The target is a bacterial tRNA (cytidine(34)-2'-O)-methyltransferase.

Target sequence: MFTLTLIEPEIPPNTGNIARLCAATGTRLEVVGPIGFSMDDKAVKRAGLDYWDQVDLLRILDKASFLDGLNPEQCHFFSTKALTPYHQAKYQPGDRLIFGAETRGLGPEILARFAHKTVLVPIFNPKVRSLNLSNTAALALYEALRQTGALDQPCW

Starting minibinder sequence: MLEELRAFVGSPDRSVRFVRRLGEFLRKELGMSEAESDDVTEDVFVALAARHPRLEEEDRRRRGQ

Predicted complex (target, then binder):
Amino acid sequence: MFTLTLIEPEIPPNTGNIARLCAATGTRLEVVGPIGFSMDDKAVKRAGLDYWDQVDLLRILDKASFLDGLNPEQCHFFSTKALTPYHQAKYQPGDRLIFGAETRGLGPEILARFAHKTVLVPIFNPKVRSLNLSNTAALALYEALRQTGALDQPCW
Amino acid sequence: MLEELRAFVGSPDRSVRFVRRLGEFLRKELGMSEAESDDVTEDVFVALAARHPRLEEEDRRRRGQ
């Protein structure tokens, strides 16, 4: 089982879409730090549809304590500023795939603190600065699932 | 100048201090917004890391002991 971690997400539909992704894959969802919307927001609920009761969701308010408690070797921090393409990282069951806010990313302190565990999703058009957070989360999760053989399991 | 580079070389804690100090300078002395200063600070950090990969190796080695 992998964990998707959203640090201070800003846009309710993205969080809802990622919750649906987590429900579909049996992935734990962590939402860390203060956020500007309620998880009961209509846009979050609408994006999650009928799948919210299938999500293993953890709300973690204390960002600093969360970061201090991490084992970096079990974490992958996604940033458009990283140097390592995400598909070249090695993913193991139990790892966290960690994403920052839609407009701010992880921020310079997290980037600097965990520099050796940062990865990027390559973008081949210089006019496009980033992908939507929910798209990036899906790409990252399915690469991790591919590497660990999880995609070879029977599906519905 | 050199002190700033030494702070970057040391450890994750020193790298965090470097980016924090740079961000504060950009906001305070150059009037950048929080978003602008974060973006510039990240670009500076990555450029230094890419240009001096030995610094990351040295930091990893120190923590491994």
């Amino acid at each position: 089982m992998f964990t998707l971690t959203l640090i201070e997400p800003e846009i309710p539909p993205n969080t809802g879409n990622i919750a649906r992704l987590c429900a579909a894959t049996g992935t734990r969802l962590e939402v860390v730090g203060p956020i500007g919307f309620s998880m009961d927001d209509k846009a979050v609920k609408r994006a999650g549809l009928d799948y919210w009761d299938q999500v293993d969701l953890l709300r973690i308010l204390d960002k600093a304590s969360f970061l201090d408690g991490l084992n970096p070797e079990q974490c992958h921090f996604f940033s458009t500023k990283a140097l390592t393409p995400y598909h070249q990282a090695k993913y193991q069951p139990g790892d966290r795939l960690i994403f920052g806010a839609e407009t701010r990313g992880l921020g310079p302190e997290i980037l600097a603190r965990f520099a050796h565990k940062t990865v990027l999703v390559p973008i081949f058009n210089p006019k496009v600065r980033s992908l939507n957070l929910s798209n990036t989360a899906a790409l990252a999760l399915y690469e991790a699932l591919r590497q660990t053989g999880a995609l070879d399991q029977p599906c519905w | 100048m050199l002190e700033e580079l030494r702070a970057f070389v040391g450890s994750p804690d020193r790298s965090v201090r470097f980016v924090r100090r740079l961000g504060e300078f950009l906001r305070k002395e150059l009037g950048m917004s929080e978003a602008e200063s974060d973006d510039v600070t990240e670009d500076v950090f990555v450029a230094l890391a890419a240009r001096h990969p030995r610094l990351e190796e040295e930091d990893r080695r120190r923590r491994g002991q």

All structures and outcomes here are predictions from a structural model, plausible but unverified by experiment.

## Mutant 1: A35R/P53R

With the starting binder as our reference, does A35R/P53R do anything to binding?

Result: Yes, it strengthens predicted binding, and this mutant becomes the reference. Neither original residue, both in helix 3, has a steady target contact. Arg53 now lies against target Leu83 and hydrogen-bonds to its backbone, while Arg35 grazes target Thr103. Arginine's reach probably helps, though we cannot credit either mutation alone.

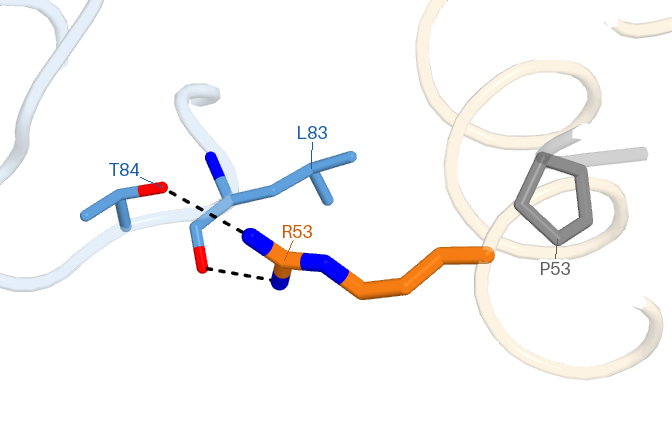
P53R, with the old side chain in gray, the new one in orange, and target Leu83 and Thr84 in blue. These views use one predicted model apiece and draw its polar contacts as dashes; the description keeps to bonds found in a majority of the models.

## Mutant 2: D43S/V46D

Is D43S/V46D likely to gain or lose affinity?

Result: It is predicted to lose a great deal, and has no reliable bound pose. In the reference's helix 3, Asp43 forms a salt bridge with target Lys81, and Val46 rests on target Lys81 and Leu83. Removing a charge pair and putting a carboxylate beside leucine could both be costly.

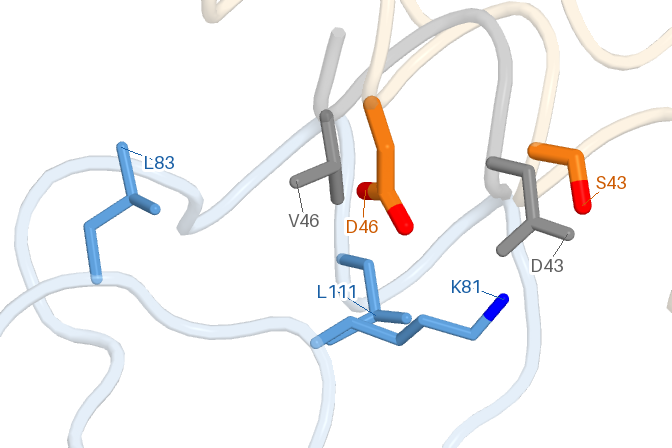
D43S/V46D beside target Lys81, Leu83 and Leu111.

## Mutant 3: V9F/S15I/E42A

We need a binder at least as good as the reference. Does V9F/S15I/E42A clear that bar?

Result: No, it is predicted to fall far short, and its placement is uncertain. In the reference, Val9 makes no steady target contact, Ser15 meets target Ala112, and Glu42 pairs with target Lys81 while touching Gly107, Pro108 and Leu111. Isoleucine might crowd Ala112, but this mutant cannot separate the three effects.

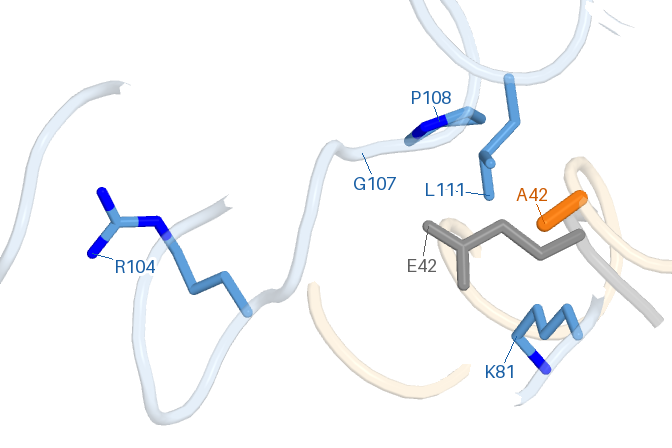
E42A among target Lys81, Gly107, Pro108 and Leu111.

## Mutant 4: V19R/D38I/F45M

Does V19R/D38I/F45M gain or lose affinity?

Result: It loses heavily in predicted affinity, with no dependable pose. All three original residues lean on the same target helix: Val19 on its Pro108, Glu109 and Ala112, Asp38 on Pro108, and Phe45 on Ala112 and nearby Ala115. A long, charged arginine may fit poorly in valine's place, although the other mutations could matter as much.

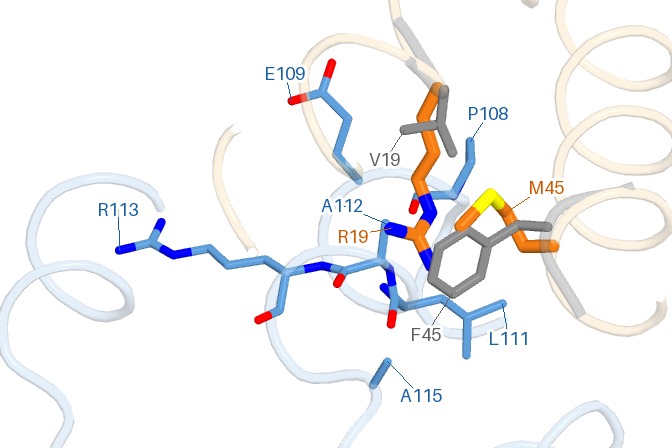
V19R/F45M laid onto the earlier design's pose, near target Pro108, Glu109, Ala112 and Ala115.

## Mutant 5: A49Q

Does A49Q damage binding?

Result: It doesn't; modelled binding improves, and Gln49 joins the reference. Ala49, in helix 3, only brushes target Leu83, whereas glutamine also reaches target Ala115. The longer side chain may help span the gap between them, though both contacts are light.

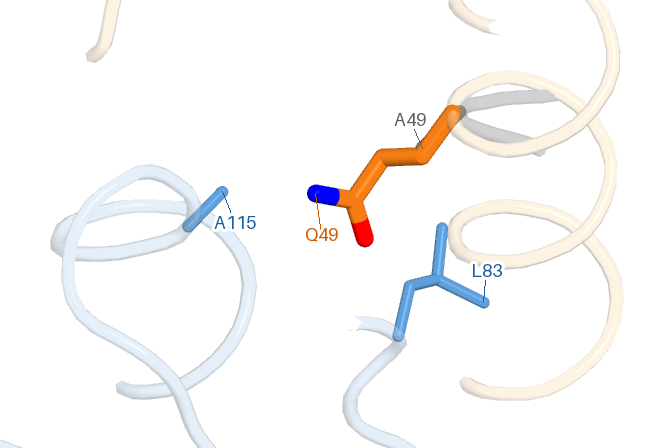
A49Q with target Leu83 and Ala115.

## Mutant 6: S15T

So if we introduce S15T, does binding go down?

Result: Yes, predicted binding drops. In helix 2, Ser15 sits against target Ala112, while Thr15 hydrogen-bonds to that residue's backbone. Elsewhere, binder Phe45 gains contact with target Leu111, and binder Asp39 loses its salt bridge to target Lys81. These mixed changes do not clearly explain the drop.

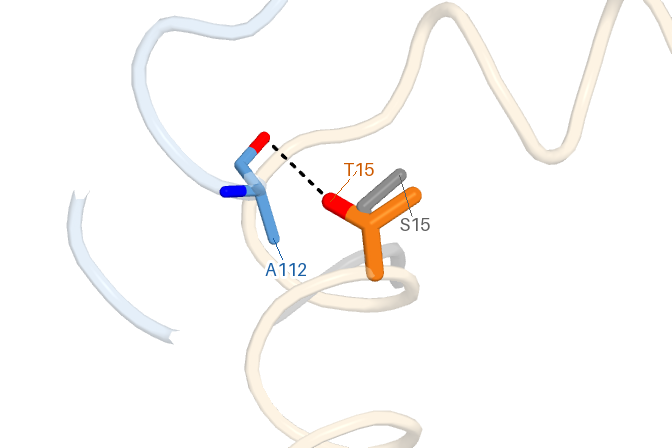
S15T next to target Ala112.

## Mutant 7: R20K/D39S

Does R20K/D39S affect binding at all?

Result: Not really; it is predicted to be neutral, so the reference stays. Lys20 touches target Glu109 without Arg20's salt bridge. Ser39 keeps the backbone hydrogen bond to target Lys81 and replaces Asp39's salt bridge with another hydrogen bond. Both charge pairs seem replaceable here by these milder contacts.

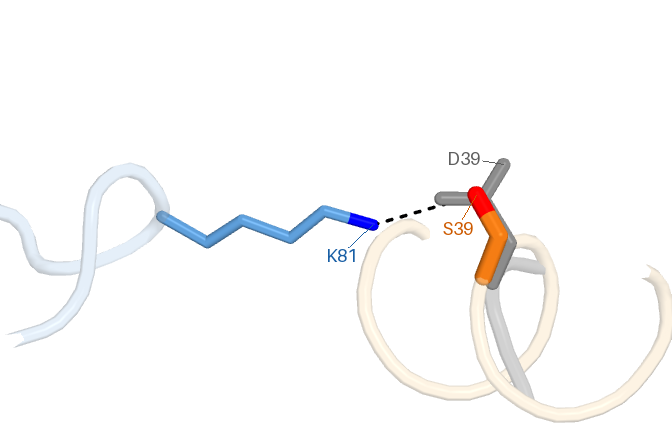
D39S beside target Lys81.

## Mutant 8: P12E/E42Y

Should we expect P12E/E42Y to gain or lose affinity?

Result: Expect a large loss; no convincing complex emerges. Reference Pro12 rests on target Arg113, and Glu42 lies between target Lys81 and Pro108. Glutamate may not reproduce proline's compact fit, and tyrosine may be too bulky at position 42. Either could be responsible.

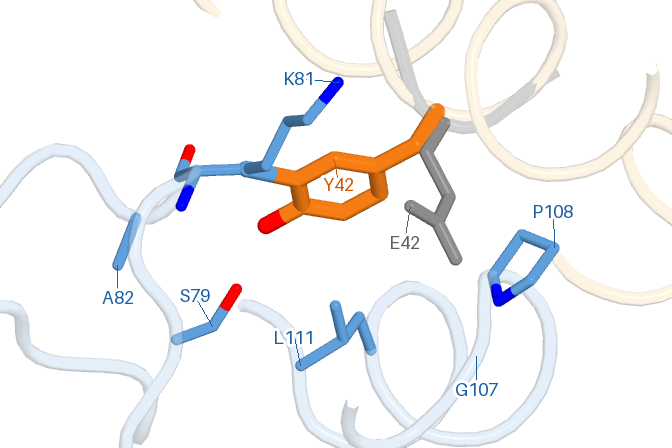
E42Y among target Lys81, Gly107, Pro108 and Leu111.

## Mutant 9: R35Y/D39Y

Is R35Y/D39Y at least as good as the reference?

Result: Yes, it about matches it in predicted binding, but is not carried forward. Tyr35 skims target Thr103 and Arg104, as arginine does. Tyr39 keeps the backbone hydrogen bond to target Lys81 and trades the salt bridge for a hydrogen bond to target Arg129. Binder Glu42 and Phase45 also add contacts, so gains and losses may cancel.

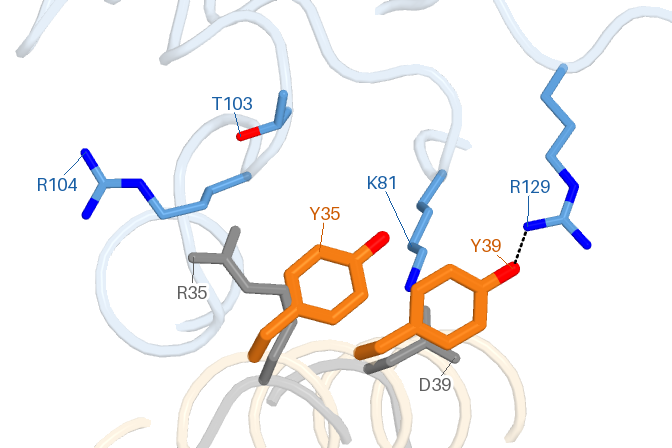
R35Y/D39Y with target Lys81, Thr103, Arg104 and Arg129.

## Mutant 10: V9F/E42A

Which way does affinity move with V9F/E42A?

Result: Predicted affinity rises, giving a new reference. Position 9, in helix 1, still has no steady target contact. Of Glu42's contacts, Ala42 retains only packing against target Lys81, while binder Gln49 gains a hydrogen bond to target Ala115's backbone. Perhaps the smaller residue lets helix 3 settle differently, though Phe9 could act indirectly. Mutant 3 also carries this pair, which casts suspicion on its Ile15, but it lacks Gln49 too.

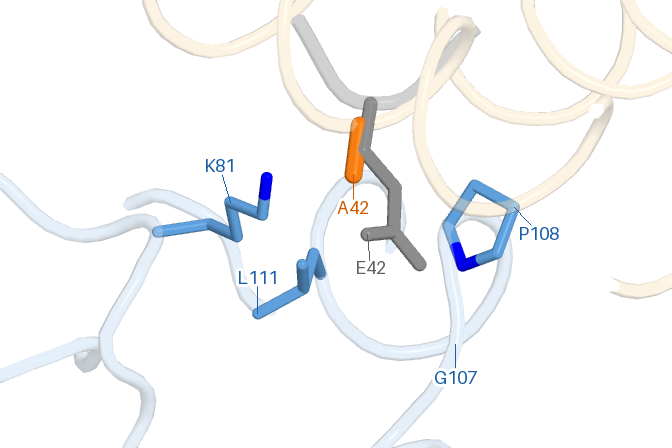
E42A near target Lys81, Gly107, Pro108 and Leu111.

## Mutant 11: P12K

Does P12K harm binding?

Result: It does; computed binding suffers. Pro12, in helix 2, sits against target Arg113, which Lys12 hardly reaches, and binder Ser15 loses contact with target Ala112. A flexible, positive side chain is probably a poor substitute for a compact ring beside arginine.

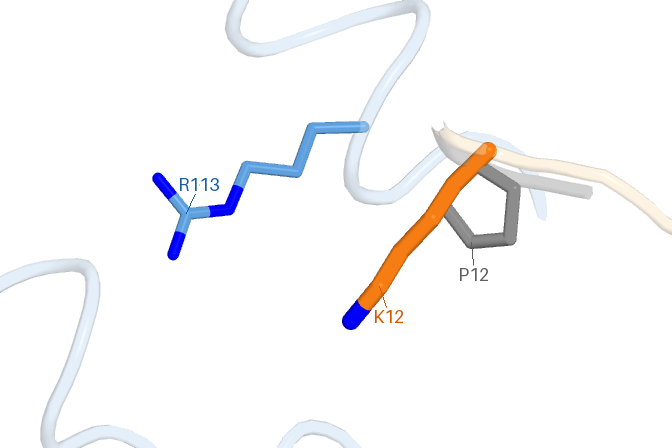
P12K beside target Arg113.

## Mutant 12: T41S

If we make T41S, does binding fall?

Result: No, it holds steady in the prediction, and the reference keeps Thr41. Without threonine's methyl group, Ser41 only grazes target Pro108. Neighboring binder Ala42 now meets that proline, which may compensate.

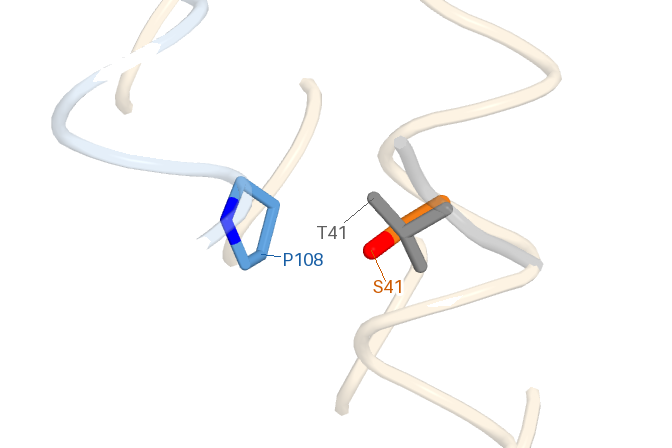
T41S next to target Pro108.

## Mutant 13: T41A

Does T41A make any difference to binding?

Result: Not really; modelled binding is about the same, and the reference is unchanged. Ala41 preserves the contact with target Pro108, joined by binder Ala42. Threonine's hydroxyl appears unnecessary against this nonpolar ring.

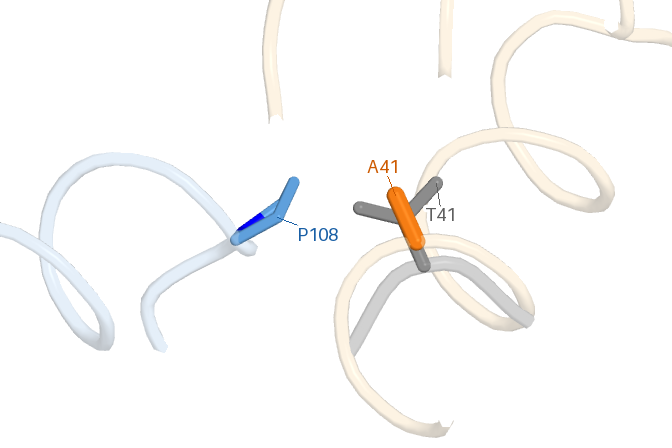
T41A next to target Pro108.

## Mutant 14: V46Y

Is V46Y likely to raise or lower affinity?

Result: It is predicted to lower it. Binder Val46 nestles against target Lys81, Ala82 and Leu83, whereas Tyr46 misses Ala82. This loop seems to suit a compact hydrophobic side chain better than a large ring, consistent with the loss in mutant 2, which has aspartate here.

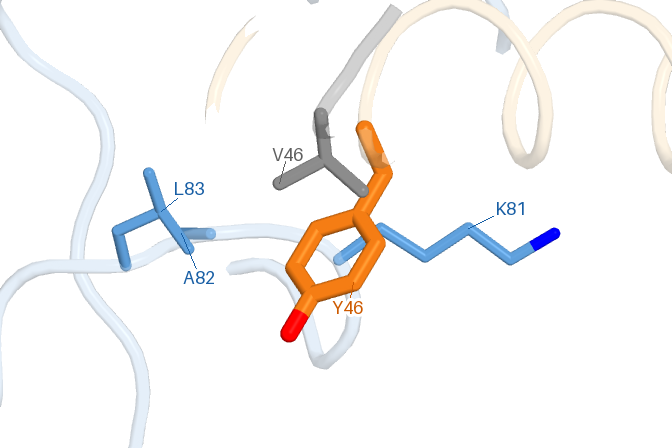
V46Y with target Lys81, Ala82 and Leu83.

## Mutant 15: R35Y/D39S/A50I

Does R35Y/D39S/A50I measure up to the reference?

Result: No, its predicted binding falls far short. Tyr35 remains peripheral, Ser39 gives up the salt bridge to target Lys81, and Ile50, like alanine, contacts target Leu83. Meanwhile, binder Val46 loses Leu83, and Gln49 loses its hydrogen bond to target Ala115. Since earlier neutral mutants contain Tyr35 or Ser39, crowding by Ile50 is a reasonable but unproven explanation.

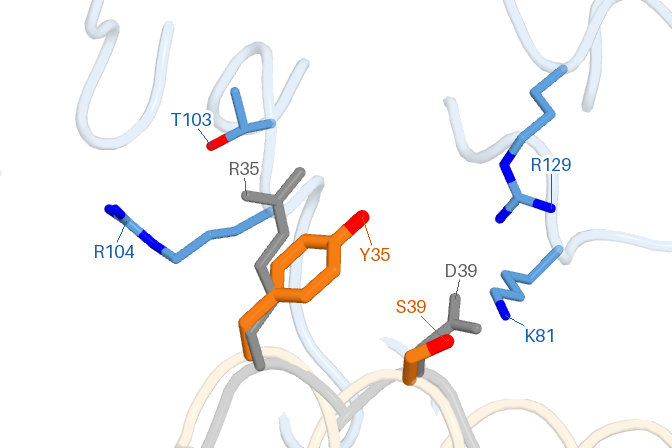
R35Y/D39S near target Lys81, Thr103 and Arg104.

## Mutant 16: S15T/E24A/T41A

Does S15T/E24A/T41A gain or lose affinity?

Result: It gains predicted affinity and becomes the reference. Thr15 both touches target Ala112 and hydrogen-bonds to its backbone. Ala41 and Ala42 meet target Pro108, while position 24 has no steady target contact before or after. Binder Asp39 loses its salt bridge, as in mutant 6. S15T alone is unfavorable there, so either its effect depends on context or the accompanying mutations outweigh it.

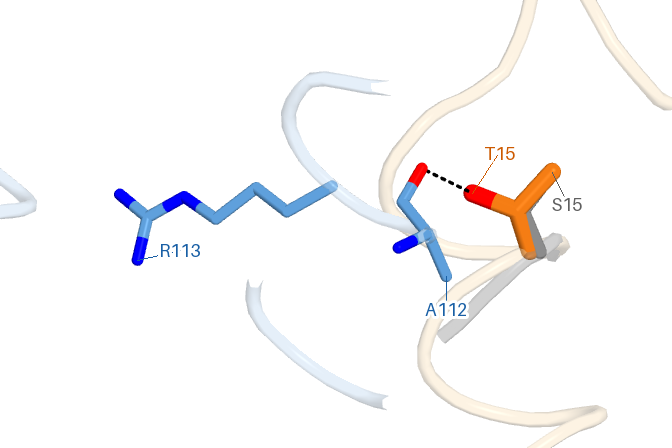
S15T with target Ala112 and Arg113.

## Mutant 17: R20E/R35H/Q49I

Does R20E/R35H/Q49I damage binding?

Result: It does; predicted binding suffers badly, leaving no trustworthy pose. In the reference, Arg20 pairs with target Glu109, Arg35 hydrogen-bonds to target Thr103, and Gln49 to target Ala115's backbone. Glu20 would likely repel Glu109, and isoleucine's side chain cannot hydrogen-bond, but the blame cannot be divided.

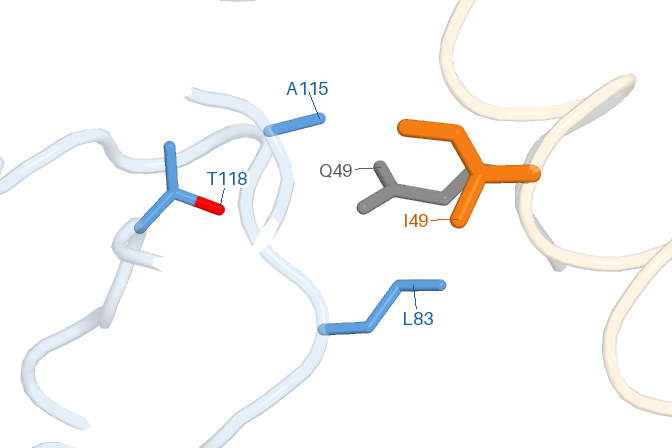
Q49I among target Leu83, Ala115 and Thr118.

## Mutant 18: R35M/D38G

If we introduce R35M/D38G, does binding go down?

Result: Yes, computed binding drops. Met35 removes a like charge near target Arg104 but loses the hydrogen bond to target Thr103. Gly38 gives up Asp38's salt bridge with Arg104 and most of its contact with target Pro108, which binder Ala41 also loses. These losses may explain the drop, and glycine may also loosen helix 3.

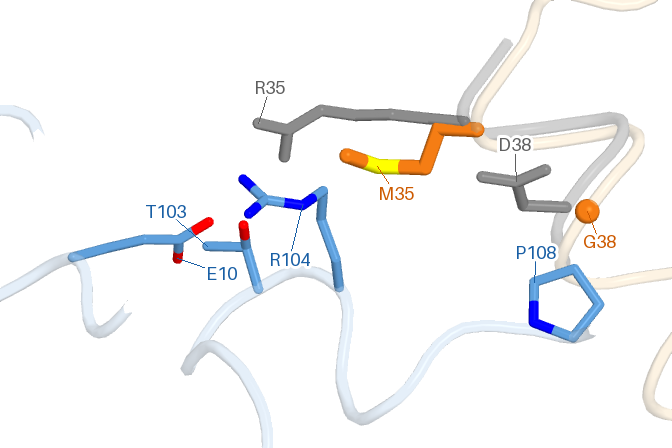
R35M/D38G near target Thr103, Arg104 and Pro108.

## What does this target want from a binder?

The best design is mutant 16, which carries V9F/S15T/E24A/A35R/T41A/E42A/A49Q/P53R. It has a confidently modelled interface and is predicted to bind far better than the start.

Final sequence: MLEELRAFFGSPDRTVRFVRRLGAFLRKELGMSERESDDVAADVFVALQARHRRLEEEDRRRRGQ

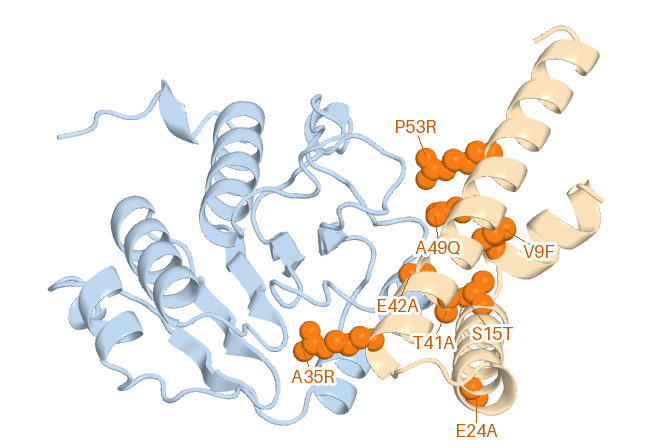
The final complex, with the target pale blue, the binder pale orange, and side chains that differ from the start as orange spheres.

The predictions favor compact side chains where binder helix 2 meets the target helix from Pro108 to Arg113: Pro12, Val16, Val19 and, depending on context, serine or threonine at 15. A positive residue at 20 complements target Glu109.

On binder helix 3, they favor small residues at 41 and 42 against target Pro108, Asp38 beside target Arg104, Phe45 over target Ala112 and Ala115, and compact Val46 and Ala50 against target Leu83. Longer polar side chains suit the far end, where Gln49 hydrogen-bonds to target Ala115's backbone and Arg53 to target Thr84. Binder positions 35 and 39 appear more tolerant, and not every salt bridge needs preserving.

The predictions argue directly against lysine at 12 and tyrosine at 46. Less certainly, because the evidence comes from combined mutations, they disfavor charge at 19 or 46, an acid at 20, glycine at 38, and bulky residues at 15, 42 or 50.